# Reshaping a minibinder for an HxlR-type helix-turn-helix protein

The starting design was a 69-residue minibinder that leaned its third helix against the target, an HTH hxlR-type domain-containing protein from Lactobacillaceae (possibly one domain of the full protein).

Target sequence: MAKAKNEFTNGASLTLKILGTKWKPLIICHLIDGPLRTLELQRRVKGISAKVLVEQLKQLEADEIIDRRVFNEVPPHVEYSLTTTGHSLAKVLGSMSYWGEQQAQQLNNNGQNIKLEYLDHEKWTK

Starting binder: MSPELEAALDLLYAYLRARFRAGEDLDPFFDDDGPSAAVRREIRRRFRALGYSDEDISDWIDVLLMLVP

In silico complex, binder last:
């Protein structure tokens, strides 16, 4: 039988579940500097569809990583921002990004062709 | 709420419900490609005629998608 969905081997397992897709780290990254409207966030997370974006945002909100604010009933204005917990997770991602940047350099020195679109570890630590 | 806005929102919601039930990606909404392009153009035309930006339309899409289980 499948394990209970609230059971995790350790904290790292929970963190990996929270970050679960390539999209969630990118979303968190783009919210570091302040709130974004939904379309602006979609434009910054290249290649994400509106459906996938909203699904990811629902999950991040349920995990208390982001806040969703809806201003005015008509016309609506929807913004997303990091919670305090979300900012603390962004620092973890910054450490991961720094480690990955160093490892990519080492692997490339040994003949691999690792390409990182961004060298962005400093953005994550703000 | 004006009858024009109510009609535009009803049409948008019906479109989103149909695409969601079909399991389709909603990303092409702002493009003219693919199935239902004529319906998407009409929805955008209605909202734009009311003075709403693409950002406003996207916010309505966000709100409406949050209502779908």
């Amino acid at each position: 039988m499948a394990k209970a969905k609230n059971e995790f081997t350790n904290g790292a397992s929970l963190t990996l579940k929270i970050l679960g897709t390539k999209w969630k780290p990118l979303i968190i990254c783009h919210l570091i500097d302040g709130p974004l409207r939904t379309l602006e966030l979609q434009r910054r997370v290249k290649g994400i569809s509106a459906k996938v974006l909203v699904e990811q945002l629902k999950q991040l909100e349920a995990d208390e990583i982001i806040d969703r604010r809806v201003f005015n009933e008509v016309p609506p204005h929807v913004e997303y921002s990091l919670t305090t917990t979300g900012h603390s997770l962004a620092k973890v991602l910054g450490s991961m990004s720094y480690w990955g940047e160093q490892q990519a350099q080492q692997l490339n020195n040994n003949g691999q062709n690792i390409k990182l679109e961004y060298l962005d570890h400093e953005k994550w630590t703000k | 709420m004006s009858p024009e806005l109510e009609a535009a929102l009803d049409l948008l919601y019906a479109y989103l419900r149909a695409r969601f039930r079909a399991g389709e990606d909603l990303d092409p909404f702002f493009d003219d490609d693919g199935p239902s392009a004529a319906v998407r153009r009409e929805i955008r035309r209605r909202f734009r005629a009311l003075g709403y930006s693409d950002e406003d339309i996207s916010d309505w899409i966000d709100v409406l998608l949050m209502l779908v289980p």

Along that helix, binder E55, D56, D59 and D62 formed salt bridges with the target arginines R43, R37 and R68. Binder Y52, W60 and V63 gathered around the target's P75–P76 loop, while binder L65 and M66 met V54 on a target helix. Elsewhere, binder F20 and D27 reached the target's S49–K51 stretch.

Every structure and binding outcome here is a computed prediction, not a measurement. Each variant was built from the best design so far, called the parent, and compared with it.

## 1. P28V, S58K, D59E and D62F

The variant combining P28V, S58K, D59E and D62F ranked better and became the parent. Binder D62 had made hydrogen bonds to target T38 and Y80 and a salt bridge to target R68. The phenylalanine instead nestled among target T38, L39, Q42, A50, L53 and V54.

Binder E59 kept the salt bridge to target R37 but let go of P76–V78. Binder K58 lay against target L39, as the serine had, and position 28 stayed out of steady contact. Covering a largely nonpolar patch with a ring plausibly helped, though no substitution can be credited alone.

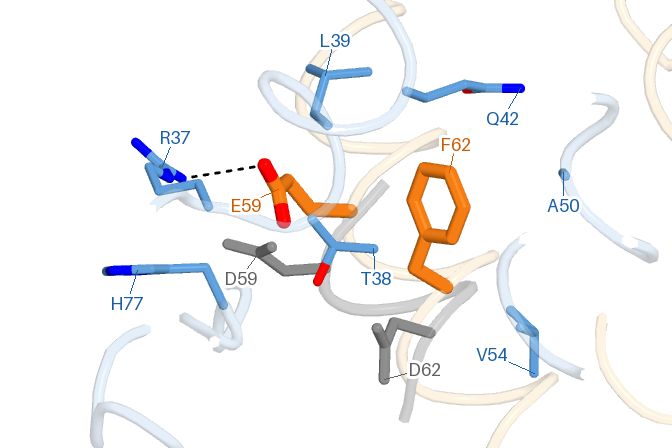
Binder D62F and D59E, with old side chains in gray, new ones in orange, and target residues including R37, T38, L39 and V54 in blue. In every panel, a dashed line is a polar contact in that particular model; the description keeps to bonds found in a majority of the models.

## 2. E55D

On its own, E55D was predicted to stabilize the complex, and it was carried forward. The aspartate, one carbon shorter, kept both the contact with target L39 and the salt bridge to target R43. Further along helix 3, binder K58 now sat near the like charge of that arginine, and binder E59 lost its salt bridge to target R37. These contacts do not explain the gain.

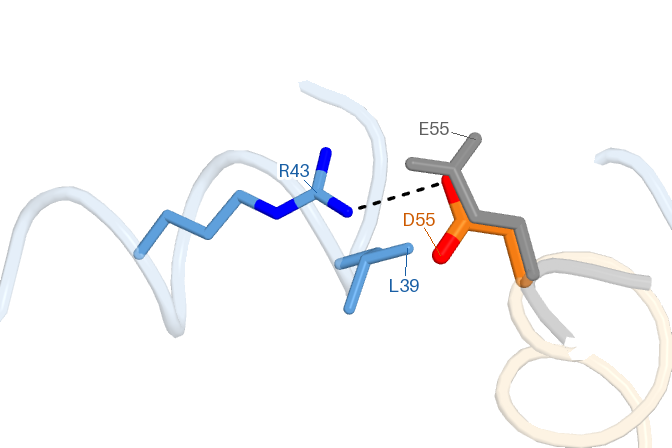
Binder E55D beside target L39 and R43.

## 3. F20Y, D56I, F62W and V68R

Together, F20Y, D56I, F62W and V68R were predicted to be severely damaging. The binder could not be placed reliably, leaving no new contacts to inspect. In the parent, these positions had touched target K51, P75, the patch around L39, and K58, respectively. Tryptophan may be too large for the phenylalanine's site, but any of the substitutions could be responsible.

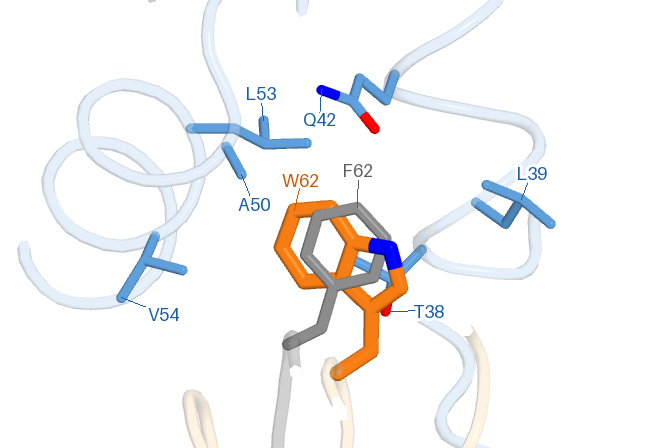
Binder F62W with target T38, L39, Q42, A50, L53 and V54.

## 4. E59W

The single substitution E59W ranked far worse. The parent's glutamate, on helix 3, had rested against target P76, whereas the variant had no convincing bound arrangement. Here the cause is isolated, and a reasonable inference is that a bulky, uncharged ring fits poorly near the target's proline loop and R37.

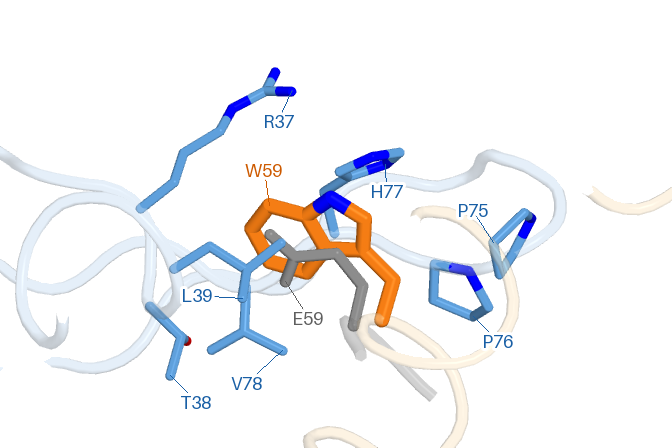
Binder E59W with target R37–L39 and P75–V78.

## 5. F20D, D27L and D55W

Introducing F20D, D27L and D55W was expected to hurt badly, and no trustworthy complex emerged. Binder F20 had lain against target K51, binder D27 had hydrogen-bonded to the backbone of target A50, and binder D55 had paired with target R43. A leucine side chain cannot make that hydrogen bond, nor tryptophan that salt bridge, so several losses may have added up.

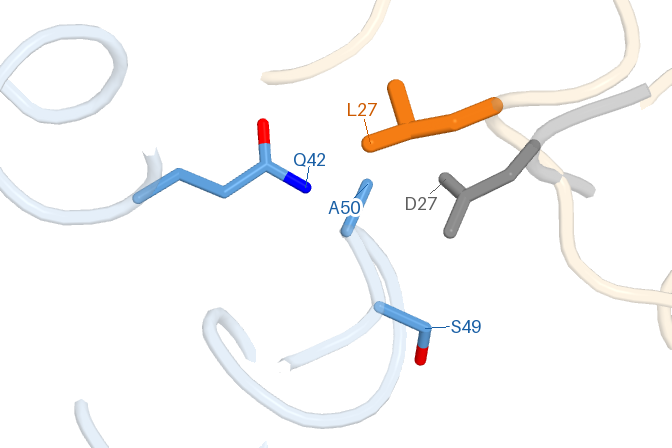
Binder D27L near target Q42, S49 and A50.

## 6. E59W and F62Y

Pairing E59W with F62Y was predicted to destabilize the complex greatly. The parent's side chains had met target P76 and the L39 patch, but the variant's position was uncertain. Since E59W had caused a large drop by itself, this says little about tyrosine at binder position 62, except that it offered no rescue.

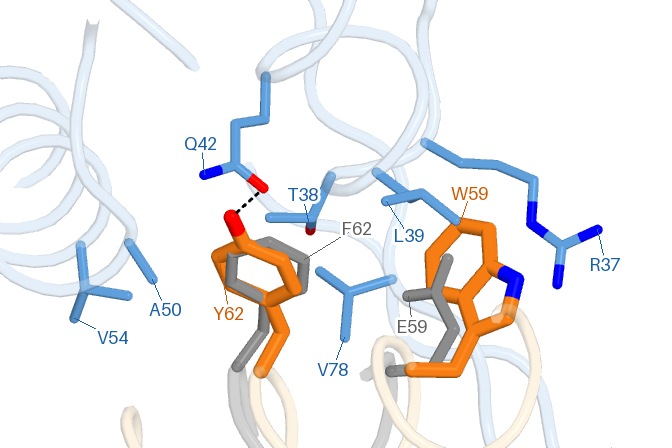
Binder F62Y and E59W with target residues including R37, L39, Q42 and V78.

## 7. Y52F and E59D

With Y52F and E59D, the design ranked worse. Binder F52, in a loop, touched target V74 as well as P75. Binder D59 formed a salt bridge with target R37 and contacted P75 in place of P76. These changes look favorable on paper and leave the decline unexplained: gaining a salt bridge does not guarantee a better design.

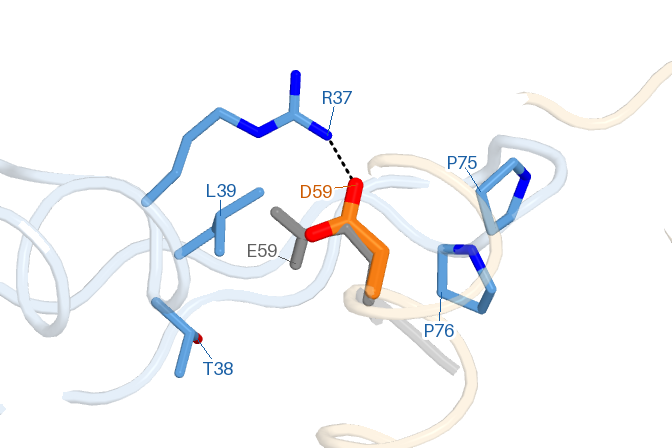
Binder E59D with target R37, T38, L39, P75 and P76.

## 8. Y52L

Y52L alone was expected to hurt. The binder's tyrosine had leaned on target P75, while leucine made no lasting contact. Binder E59 also lost target P76 and binder W60 lost target V74, although binder D27 gained a hydrogen bond to target Q42. Aromatic rings stack well against proline, so the tyrosine may help seat the binder on this loop.

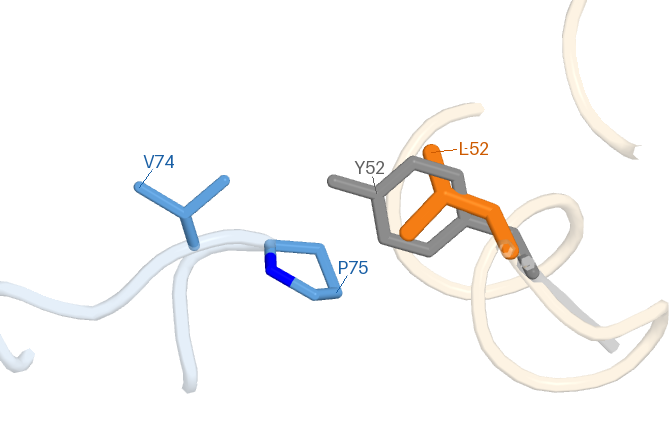
Binder Y52L beside target V74 and P75.

## 9. F20M, M66A and V68I

The combination of F20M, M66A and V68I was predicted to be advantageous and became the parent. On helix 1, binder M20 preserved the contact with target K51. Binder M66 had reached target V54, K58 and R68, whereas alanine simply made a backbone hydrogen bond to target K58. Binder position 68 gave up its own backbone bond to that lysine and now only grazed it.

Binder E59 also regained its salt bridge to target R37. A smaller residue at 66 may let the helix settle more comfortably, but that substitution was not tested alone.

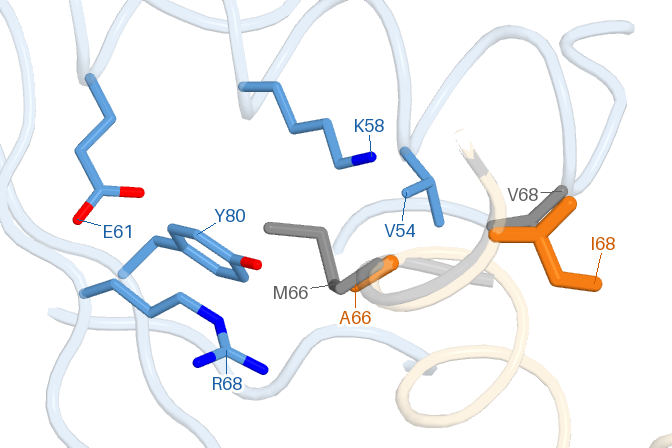
Binder M66A and V68I with target V54, K58, E61, R68 and Y80.

## 10. E6Q and L26V

Adding E6Q and L26V was expected to help, and both were kept. Binder position 6, on helix 1, had no persistent target contact before or after. In the binder's loop, L26 had brushed target K51, and valine lightly touched both A50 and K51. So small a difference does not account for the improvement, which might reflect the binder's own loop shape or charge.

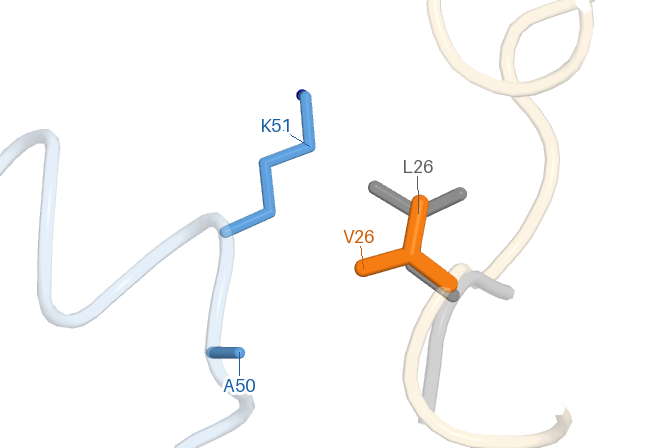
Binder L26V near target A50 and K51.

## 11. Y52I, K58N, A66R and I68E

A variant carrying Y52I, K58N, A66R and I68E ranked far worse. Binder I52 lost target P75 and binder W60 lost target V74, echoing Y52L, while binder M20 came away from target K51. Binder R66 found a salt bridge with target E61 but also approached the positive charge of target R68.

Binder N58 still met target L39, and binder E68 made a backbone hydrogen bond to target K58. The missing ring and the charge repulsion are both plausible culprits.

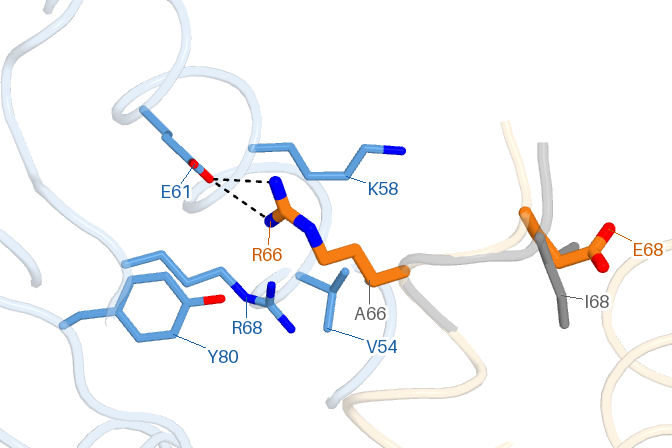
Binder A66R and I68E with target V54, K58, E61, R68 and Y80.

## 12. D55E, E59S, F62G and A66M

D55E, E59S, F62G and A66M were jointly predicted to destabilize the complex severely. The binder shifted on the target, and G62 only skimmed target T38 and V78, leaving the ring's contacts behind. Binder positions 55 and 59 lost their salt bridges, though S59 hydrogen-bonded to target R37, and binder D27 left target S49 and A50. New contacts, including those of binder M66 with target R68, V70 and V78, apparently could not replace the old ones.

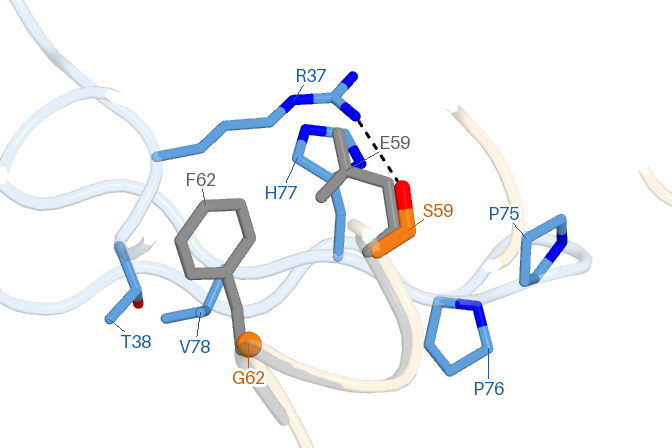
Binder F62G and E59S, with the old binder overlaid on the new pose, near target R37, T38 and P75–V78.

## 13. E59D, V63L and A66Q

Making E59D, V63L and A66Q was expected to hurt considerably. Binder D59 retained the salt bridge to target R37, and binder L63 stayed against target P76. Binder Q66 kept the backbone bond while adding contact with target V54 and K58 and a hydrogen bond to target Y80. However, binder K58, W60 and F62 lost touch with target L39, V74 and V54, respectively, suggesting that local gains disturbed the fit along the helix.

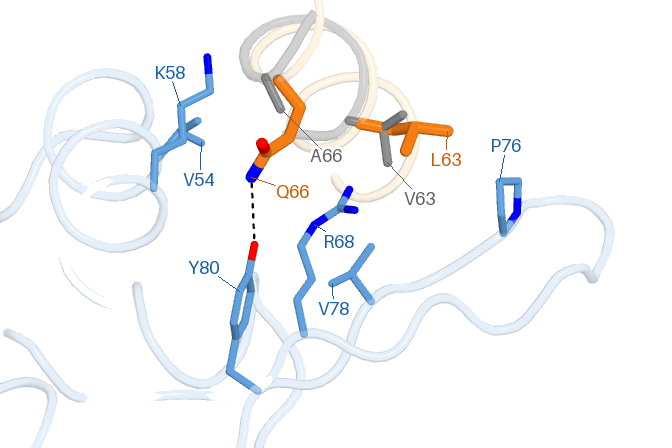
Binder A66Q and V63L with target residues including V54, K58, P76 and Y80.

## 14. E59A, L65D and A66W

The helix 3 substitutions E59A, L65D and A66W were predicted to be highly damaging. Binder A59 touched target P76 but could not pair with R37. Binder L65 had covered target A50 and V54, and aspartate kept only V54, placing a charge against a nonpolar side chain. Both changes were plausibly costly. Binder W66 spread across target L57, K58, R68 and Y80 without rescuing the variant.

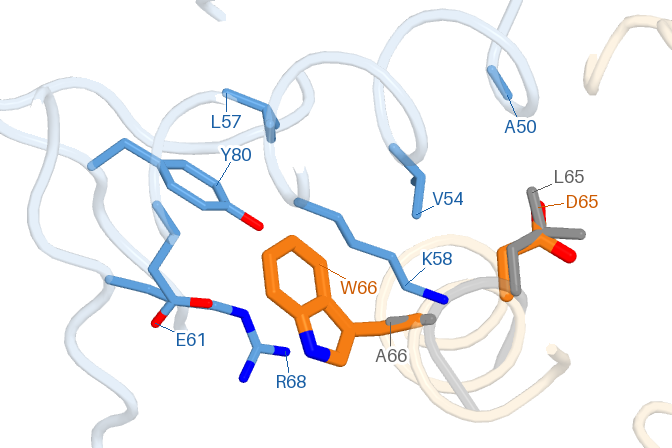
Binder A66W and L65D with target residues including A50, V54, L57, K58 and Y80.

## 15. L5Y, K58L and F62D

With L5Y, K58L and F62D, the design ranked far worse and had no dependable placement. In the parent, binder L5 had only grazed target V74, and binder K58 had met target L39. Binder F62 had covered target T38, L39, Q42, A50 and V54. Returning to aspartate probably left that patch poorly matched, consistent with variant 1, though the other substitutions may have contributed.

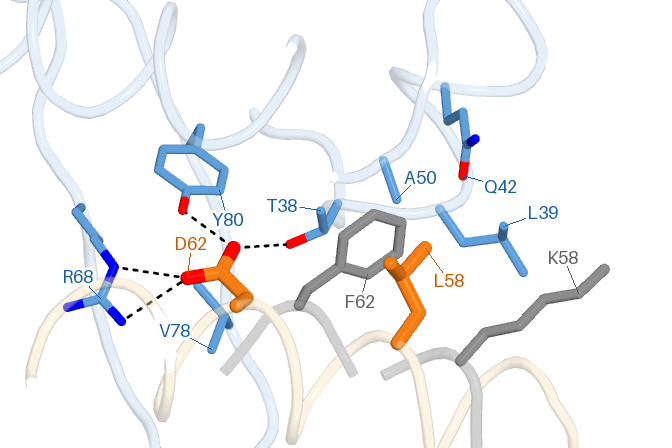
Binder F62D and K58L with target residues including T38, L39, R68 and Y80.

## 16. M20F, D55E, K58G and F62G

M20F, D55E, K58G and F62G together were predicted to be strongly destabilizing, and the new contacts could not be established. Binder F20 and E55 had met target K51 and R43 in earlier parents, which makes the glycines the likelier cause. They removed side chains that had rested on target L39, and glycine also tends to loosen helices.

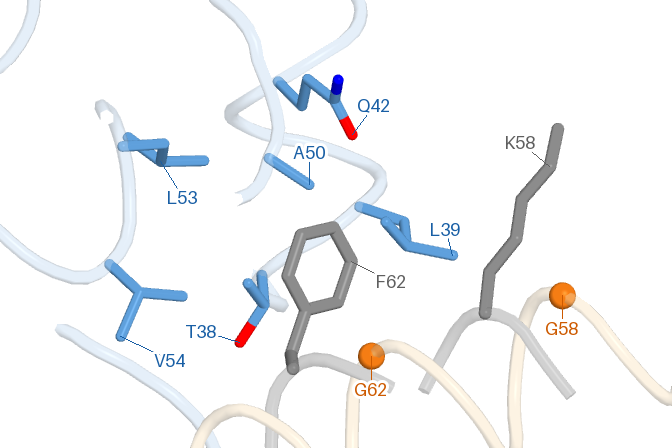
Binder F62G and K58G with target T38, L39, Q42, A50, L53 and V54.

## 17. A18S, K58R, F62G and L67K

Combining A18S, K58R, F62G and L67K was expected to hurt greatly, again with no credible binding geometry. Binder A18 and L67 had made no steady target contact, and arginine preserved the charge of binder K58, which had sat by target L39 and R43. Losing the F62 ring is the leading suspect, although effects on the binder's fold cannot be excluded.

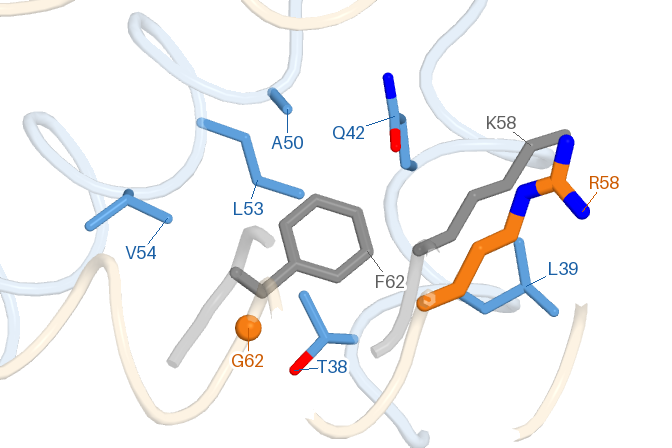
Binder F62G and K58R with target T38, L39, Q42, A50, L53 and V54.

## What this target wants from a binder

The best design was variant 10, which ranked far better than the start and had a confidently predicted interface. It carried E6Q, F20M, L26V, P28V, E55D, S58K, D59E, D62F, M66A and V68I.

Final binder: MSPELQAALDLLYAYLRARMRAGEDVDVFFDDDGPSAAVRREIRRRFRALGYSDDDIKEWIFVLLALIP

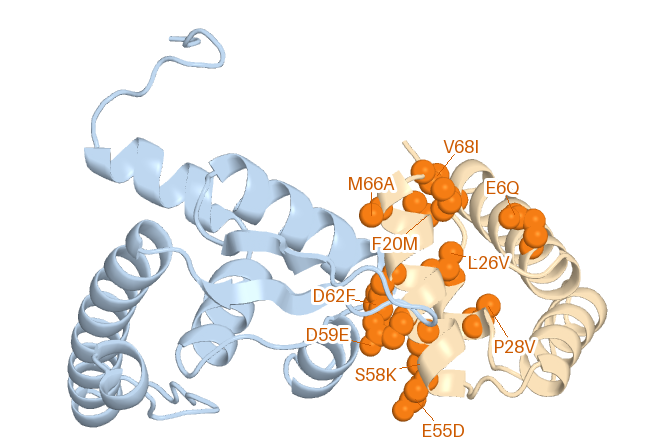
The final complex, with the target in pale blue, the binder in pale orange, and side chains that differ from the start as orange spheres.

The predictions favor a nonpolar center on the binder's third helix: phenylalanine at 62 against target T38, L39, Q42, A50 and V54, with leucine at 65 alongside. At the target's V74–P76 loop, they favor tyrosine at binder position 52, accompanied by W60 (never varied) and V63.

Around that center, the preferred design has aspartate at 55 facing target R43 and glutamate at 59 facing target R37. Binder D27 hydrogen-bonds to the backbone of target A50, binder M20 covers target K51, and binder K58 lies along target L39. At binder position 66, a small alanine suffices, with the backbone bonding to target K58.

The clearest things to avoid, each tested alone, are tryptophan at 59 and leucine at 52. Combined substitutions also argue, less directly, against replacing F62, putting a charge at 65, enlarging A66, or swapping the acids at 27 and 55 for hydrophobic residues. Several variants gained contacts and still ranked worse, so the predictions favor preserving the fit of the whole helix over adding interactions at one spot.